The target is a DUF4625 domain-containing protein from Saprospirales, and the sequence used here may be a single domain of it. Its site consists mostly of strands, with adjoining loops, and presents histidines, threonines and acidic side chains to the binder, a nanobody of 117 residues.

Target sequence: MFTIAACHDHNHEDDTTAPAATIHTPTENESVSGEVHIEITVTDESLHEMEVKVTKDSDGSTLYEDTPSVHDKTEYDFHEHFTPVLTEETPVTLTVTVSDHSDHTTTKTVKFKVKP

Starting nanobody: EVQLVESGGGLVQPGGSLRLSCVGSGRIDSINFVGWYRQAPGQEPEFLARIFGKGKKSYADSVKGRFTISRDLAKSTVYLQMDYLKPEDTAVYYCNAYQRREFYDAWGQGTQVTVSS

Backbone model:
Amino acid sequence: MFTIAACHDHNHEDDTTAPAATIHTPTENESVSGEVHIEITVTDESLHEMEVKVTKDSDGSTLYEDTPSVHDKTEYDFHEHFTPVLTEETPVTLTVTVSDHSDHTTTKTVKFKVKP
Amino acid sequence: EVQLVESGGGLVQPGGSLRLSCVGSGRIDSINFVGWYRQAPGQEPEFLARIFGKGKKSYADSVKGRFTISRDLAKSTVYLQMDYLKPEDTAVYYCNAYQRREFYDAWGQGTQVTVSS
């Protein structure tokens, strides 16, 4: 009788943990005038990659994108701002993707609006 | 460390107004922004308004036009002026301060607002 012994560690949630990501601003359903401020904290035992992206809800087009260097850090504070070129109040989505060296990925999203 | 204390809550009739205060003490010179949130029983906290260190303000769509955030730097106080209050505004109101250099959110204890006839 053959038994696959691969799954014992999958029952231990605390053996490895996915990165933690907190979006401090913007906040869900916020209406922002002009300049958008982004404040994010990420933590992990060993961070690998991070992507910060703001897209229009209407067509998915990118208004802002950044891939800061987080390789091997245990914590990282992302703080940036940008002013999108828009002609009307626009629903947008902030998407934060962060990974560690154990192939865990965390994705957080915030939907908000930007007024020109 | 920053400590925040909210005040100004109470019972008010629909259509009325209240002004909440959030007084900060401690290491307040490093605060990047202050926000107001509210929470009704059994619900997640809801963002209401934010003011940044340089004075830029933003609001949730649900309260835009009725709530106004402001501050008095000499008193280390942030205010939330709430006008045209409705029964659905009934909640505990919290202020929050974010300090980037501390990777830290500070929260007040909350102040109850009840809108009822």

All structures and effects described here come from computation, not from experiment. Residues are numbered sequentially along each chain, without an antibody numbering scheme. Every mutation is in the binder, and each mutant is built on and compared with the best design so far, called the incumbent.

The R50K/K56Q mutant's affinity for the target is estimated to be higher than that of the starting design. Both positions are in CDR2. K50 keeps the arginine's salt bridge to target E30 and its hydrogen bonds to T25 and T27, while giving up one to the H24 backbone and shifting its packing from T25 to E30. Q56, like the lysine, bonds to the backbone of target S33 and E35, but it hydrogen-bonds to H37 where the lysine only packed. A neutral amide may suit this histidine better, though the two mutations are not separated. Both are carried forward.

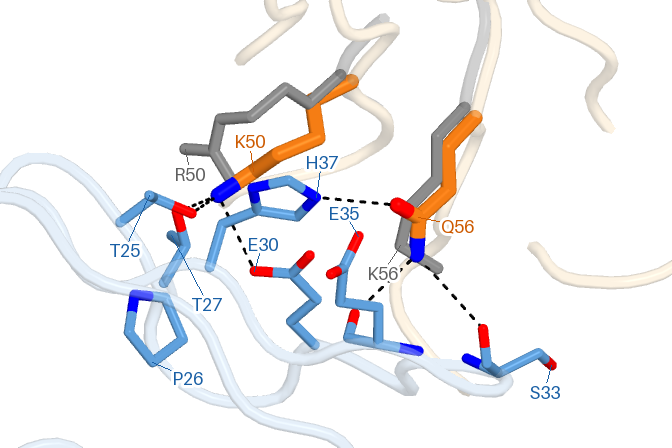
R50K and K56Q beside target T25, T27, E30, S33, E35 and H37, with old side chains gray, new ones orange and target residues blue. Each close-up shows one of several predicted models, with close polar atoms joined by dashes; the discussion ignores those that don't recur across predictions.

Following F33H and R100N, the modelled complex is much less stable. In CDR1, H33 still packs against target T25 and gains a hydrogen bond to E39, but leaves H24. In CDR3, the short, neutral N100 makes no lasting contact, whereas arginine formed a salt bridge with target E39 and lay against H79. The lost charge pair is a plausible cause.

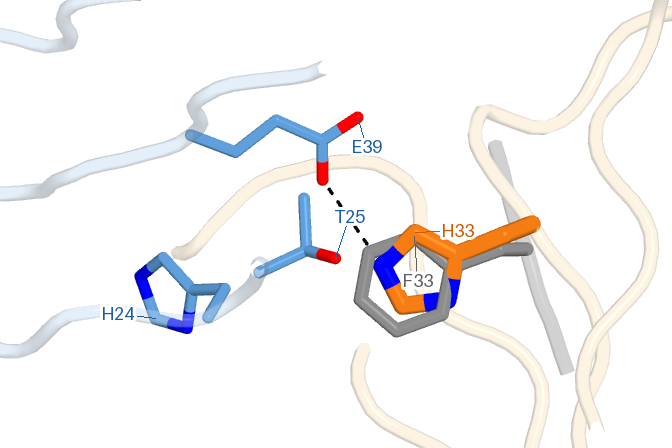
F33H beside target H24, T25 and E39.

With Y98F and D105W, both in CDR3, the binder is predicted to bind better. F98 packs against target H24 and E39 as tyrosine did, so the hydroxyl appears dispensable. W105 preserves the aspartate's hydrogen bond to H24 and adds packing, while binder F33 loses its contact with that histidine. Covering H24 with a large ring and removing a negative charge near an acidic surface could both help. This mutant becomes the incumbent.

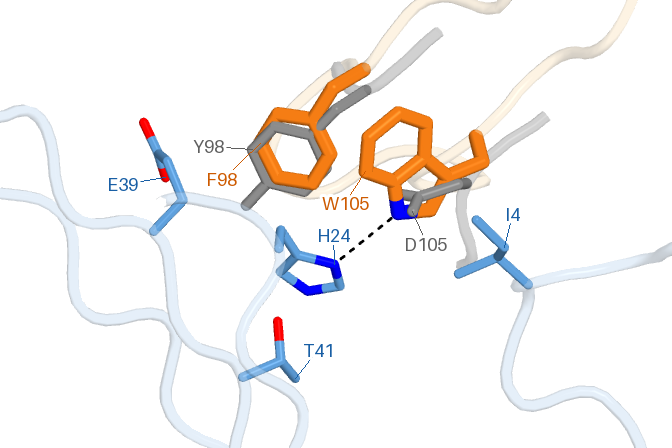
Y98F and D105W beside target H24, E39 and T41.

The estimated affinity of S58P/F98Q is far below the incumbent's. No reliable binding pose emerges, so only the original contacts can be interpreted. Proline cannot supply the hydrogen bond from S58, in CDR2, to target E30, and glutamine removes the ring that rests on H24 and E39.

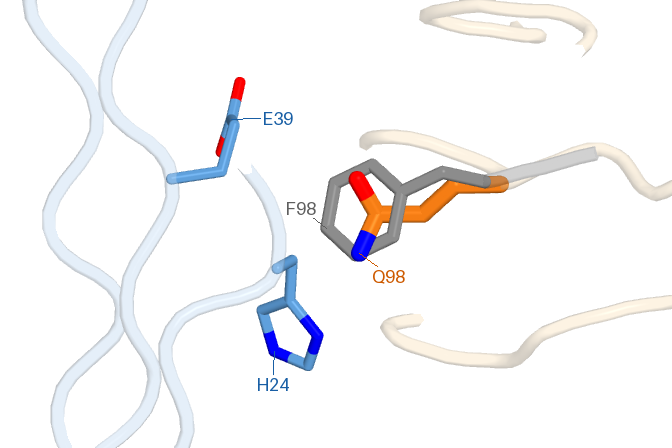
F98Q overlaid on the incumbent's pose, beside target H24 and E39.

After F52Y and Y59G in CDR2, the complex is computed to be about equally stable. Y52 retains the packing against target H37 and adds a hydrogen bond to T25. Position 59 bonds to target S31 backbone to backbone, which glycine can still do. Binder R100 loses its packing against D77, and with no net gain the incumbent stays.

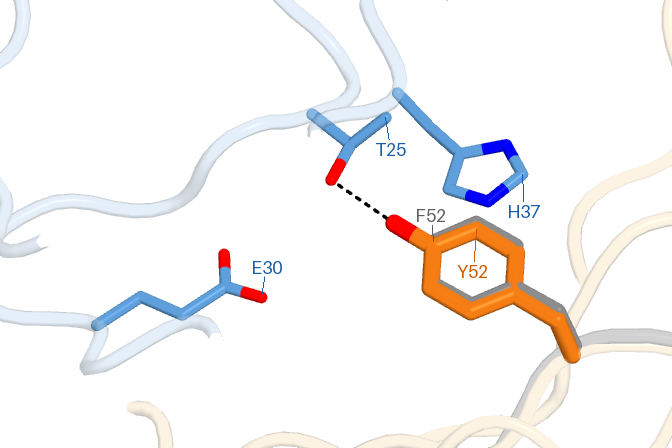
F52Y beside target T25, E30 and H37.

As for Y104K and W105L in CDR3, the binder is expected to bind much worse. In the incumbent, Y104 hydrogen-bonds to target E75 and D77 and packs against D77. Lysine, despite its complementary charge, engages neither and only grazes H24. L105 loses both of the tryptophan's interactions with H24, so two aromatic contacts disappear together.

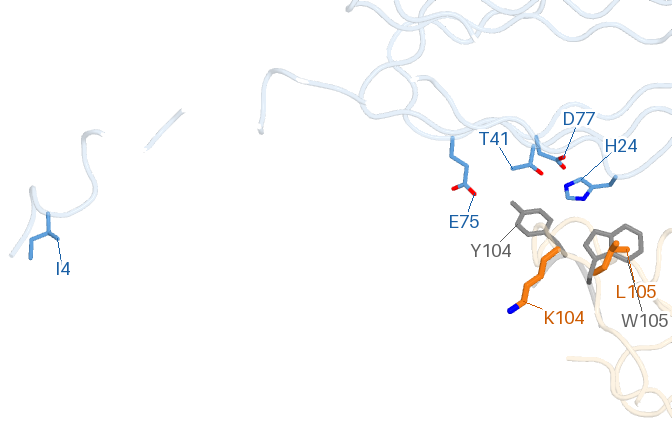
Y104K and W105L beside target H24, E75 and D77.

The F98K/R100Y mutant's predicted affinity is much lower than the incumbent's. K98 maintains the packing against target H24 and E39 and takes over the salt bridge to E39. Y100 still lies against target H79 but lacks the arginine's hydrogen bond to it, its packing against D77 and its charge. Moving the cation to position 98 apparently does not replace the original arrangement.

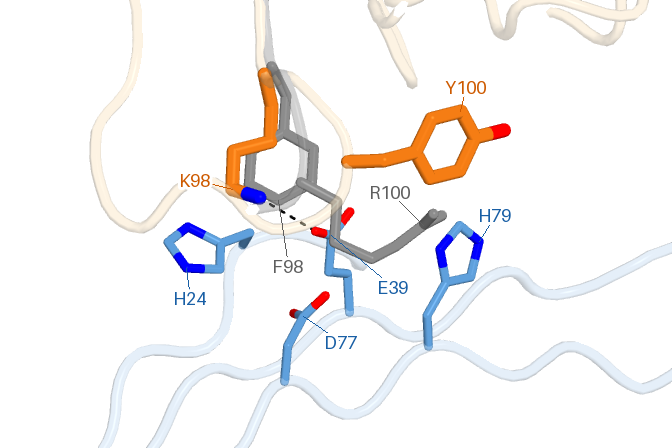
F98K and R100Y beside target H24, E39, D77 and H79.

Following F52V and Y59F, the complex is predicted to be far less stable, and its geometry is uncertain. Valine may be too short to reach target H37 as F52 does. Phenylalanine at 59 should still permit the backbone bond to target S31, which makes position 52 the likelier, though unproven, cause.

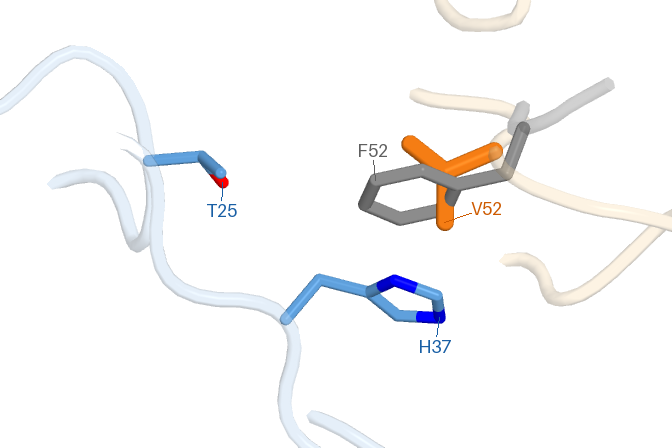
F52V overlaid on the incumbent's pose, beside target T25 and H37.

With S58N and Y104F, the binder is expected to bind about as well as before. N58 keeps the serine's hydrogen bond and packing with target E30, extends the packing to S31 and V32, and bonds to the S33 backbone. F104, lacking the hydroxyl, no longer holds target E75 or D77, and binder Q56 loses its bond to H37. Gains and losses may cancel, and neither mutation is kept.

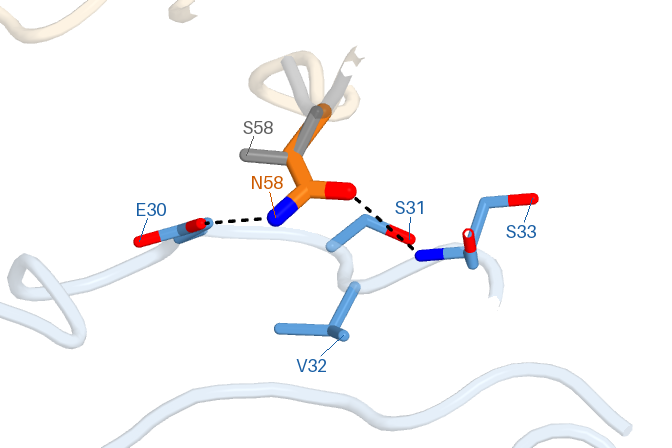
S58N beside target E30, S31, V32 and S33.

The affinity of F33L/F52L is estimated to be far lower than the incumbent's. The model cannot place this mutant with confidence. The original rings lie against target T25 and H37, respectively, and branched leucines may preserve their hydrophobicity without reproducing their flat shape.

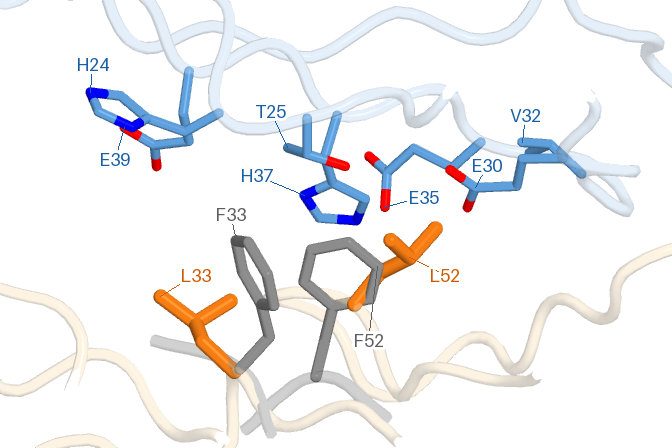
F33L and F52L overlaid on the incumbent's pose, near target H24, T25 and H37.

After S58D and Y59N, the modelled complex is considerably less stable. D58 reaches target V32 and the S33 backbone much as N58 did, but it sets a negative charge beside E30 in place of a hydrogen bond. N59 retains the backbone bond to target S31, so charge repulsion at position 58 is the more likely explanation.

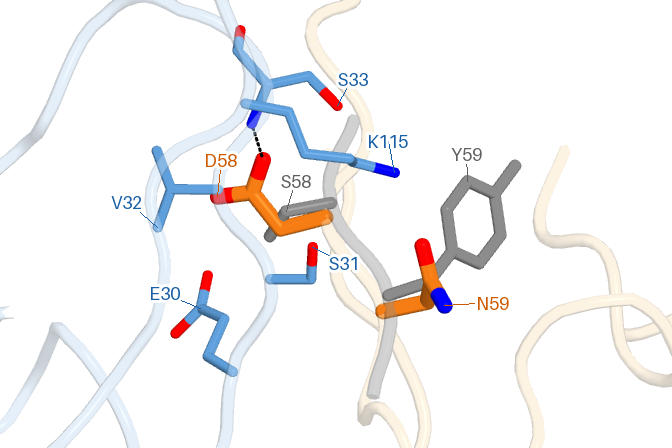
S58D and Y59N beside target E30, S31, V32 and S33.

As for S58I and F98L, the binder is predicted to bind much worse. It has no dependable pose. The isoleucine side chain cannot donate a hydrogen bond to target E30, and leucine offers no aromatic face to H24. Either loss could account for the result.

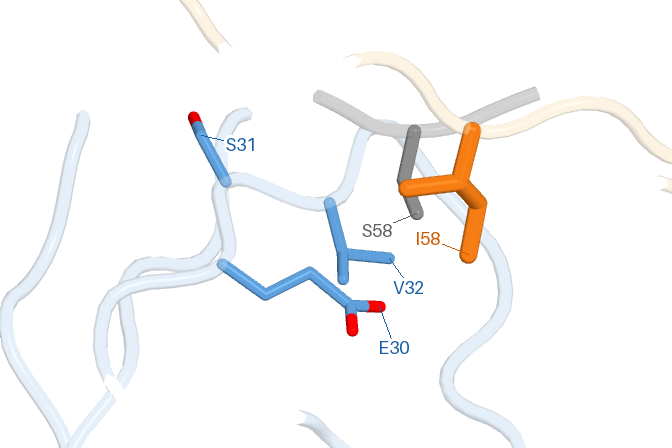
S58I beside target E30, S31 and V32.

The computed affinity of S58K/R100Q falls well below the incumbent's. The pose is again unresolved. Glutamine cannot form the arginine's salt bridge with target E39. Lysine could in principle pair with target E30, but it is much longer than serine and may crowd binder K50, which already does so.

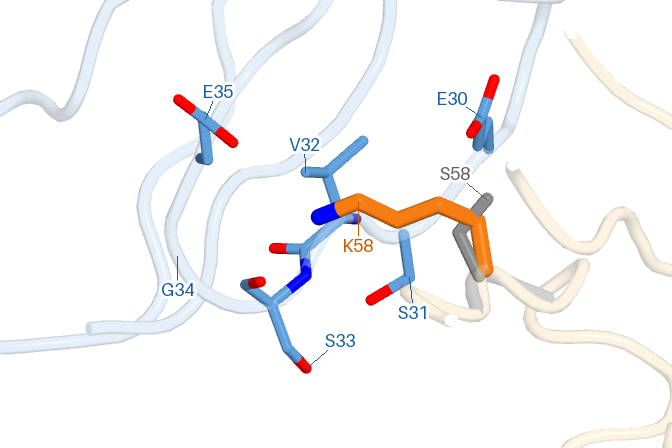
S58K overlaid on the incumbent's pose, near target E30, S31, V32 and S33.

Following K50R and F98Y, the predicted complex is much less stable, with no trustworthy pose. Both mutations restore starting residues, which had contacted target T25, T27 and E30 (R50) and H24 and E39 (Y98). Those contacts do not explain so large a drop. The effect may depend on Q56 and W105, which are now present.

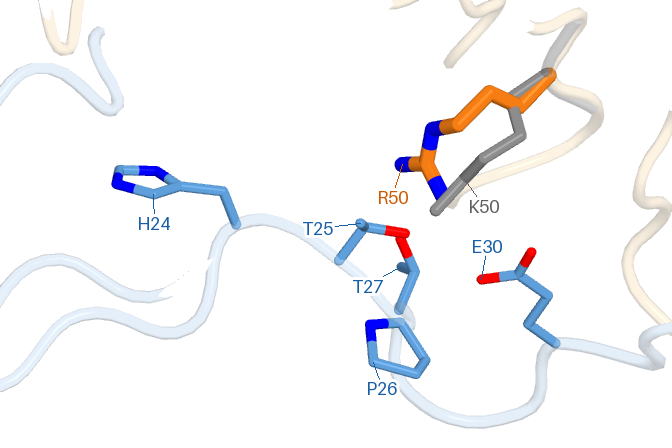
K50R overlaid on the incumbent's pose, beside target H24, T25, T27 and E30.

With F52Y and F103L, the binder is expected to bind far worse. Y52 again packs against target H37 and bonds to T25. In CDR3, F103 has no persistent target contact in the incumbent, whereas L103 packs against D77 and binder R100 ceases to. R100 also lost that packing in the tolerated F52Y/Y59G mutant, so the contacts give no clear explanation. F103 may instead support the shape of the loop.

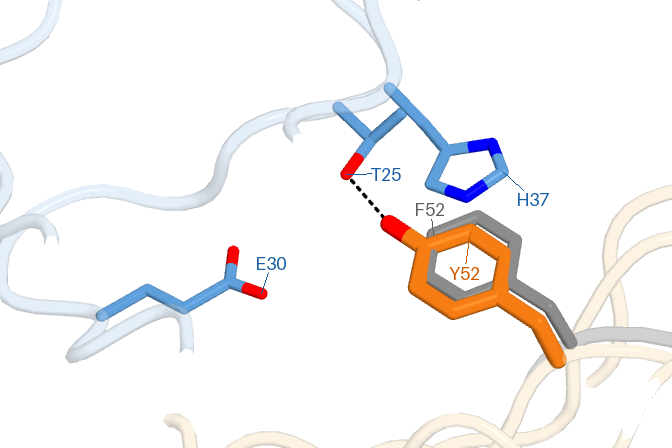
F52Y beside target T25, E30 and H37.

The S58R/Y59R mutant's affinity is estimated to be much lower than the incumbent's. No convincing pose is found. The small serine beside target E30 gives way to a bulky cation, and a second is added at the position that pairs with the S31 backbone. Crowding, or repulsion from binder K50, could outweigh any attraction to E30.

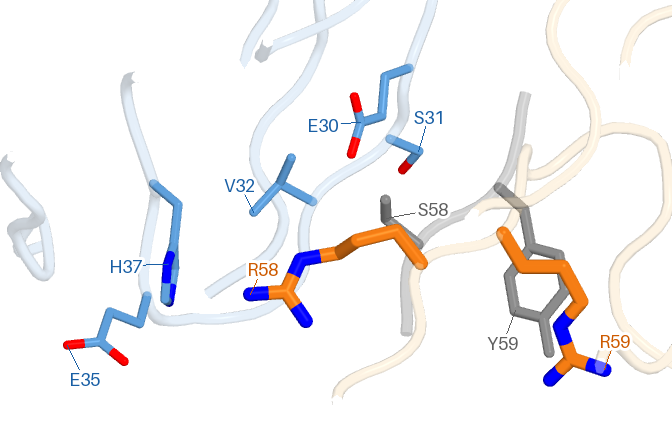
S58R and Y59R near target E30, S31 and V32.

After R100I and Y104F, the complex is computed to be far less stable. I100 retains only the packing against target H79, and F104 again loses E75 and D77. CDR3 thus gives up its polar bonds to all three carboxylates, E39 included. Y104F was tolerated alongside S58N, which points toward R100I, although N58 may have masked a cost there.

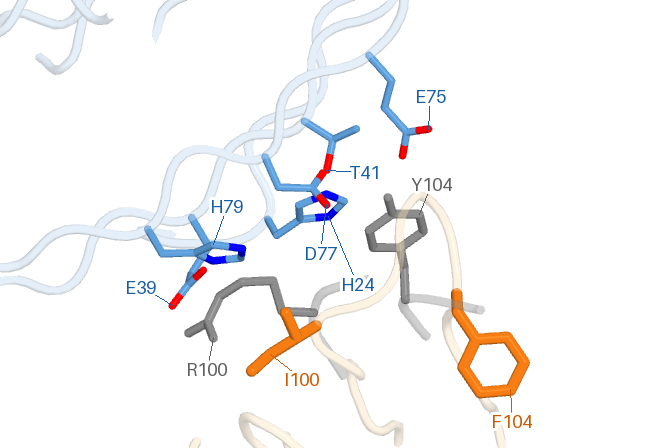
R100I and Y104F beside target E39, E75, D77 and H79.

As for Y104S and W105Y, the binder is predicted to end up binding much worse. Y105 reproduces the tryptophan's hydrogen bond and packing with target H24. S104 has a hydroxyl but seems too short to deliver it to E75 and D77, and it makes no stable contact. That loss is the more evident one, though the smaller ring at 105 may contribute.

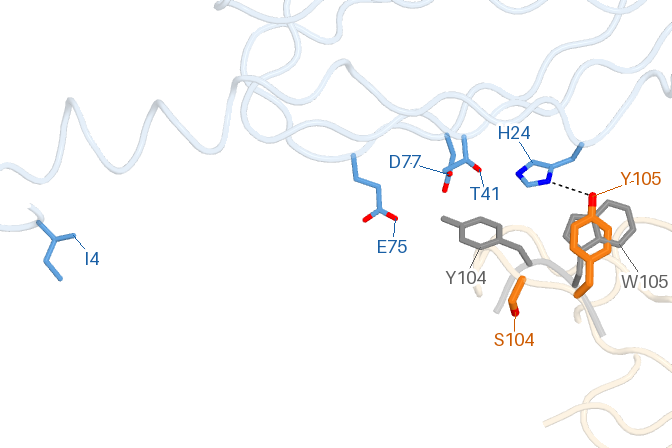
Y104S and W105Y beside target H24, E75 and D77.

The best design overall carries R50K, K56Q, Y98F and D105W. It is predicted to bind far better than the starting nanobody, and its interface is modelled with confidence.

Final nanobody: EVQLVESGGGLVQPGGSLRLSCVGSGRIDSINFVGWYRQAPGQEPEFLAKIFGKGQKSYADSVKGRFTISRDLAKSTVYLQMDYLKPEDTAVYYCNAFQRREFYWAWGQGTQVTVSS

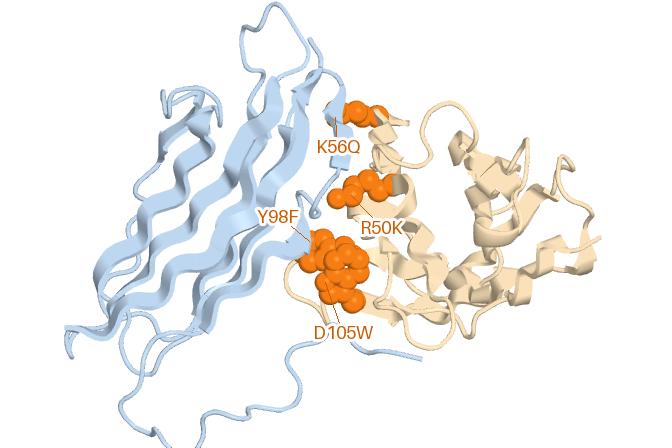
The final complex, with the target pale blue, the binder pale orange and the side chains that differ from the start shown as orange spheres.

The predictions favor a binder that meets this target's carboxylates with well-placed cations and hydrogen-bond donors and covers its histidines with aromatic rings. In CDR2, that means K50 against target E30, T25 and T27, a small neutral donor such as serine or asparagine at 58, a ring at 52 against H37, and Q56 bonding to H37 and the nearby backbone. Position 59 binds through its main chain. In CDR3, the favored residues are F98 and W105 around target H24, R100 across E39, D77 and H79, and Y104 reaching E75 and D77. Supporting contacts come from binder F33 on target T25, framework F47 on T27 and E30, and salt bridges from framework D61 and K64 to target K113 and E89.

The predictions argue against replacing R100, putting a charged or nonpolar residue at 58, and exchanging the rings at 33, 52, 98 and 103–105 for nonaromatic side chains. Because every mutant carries two mutations, these preferences are inferred from pairs and are not established for any position alone.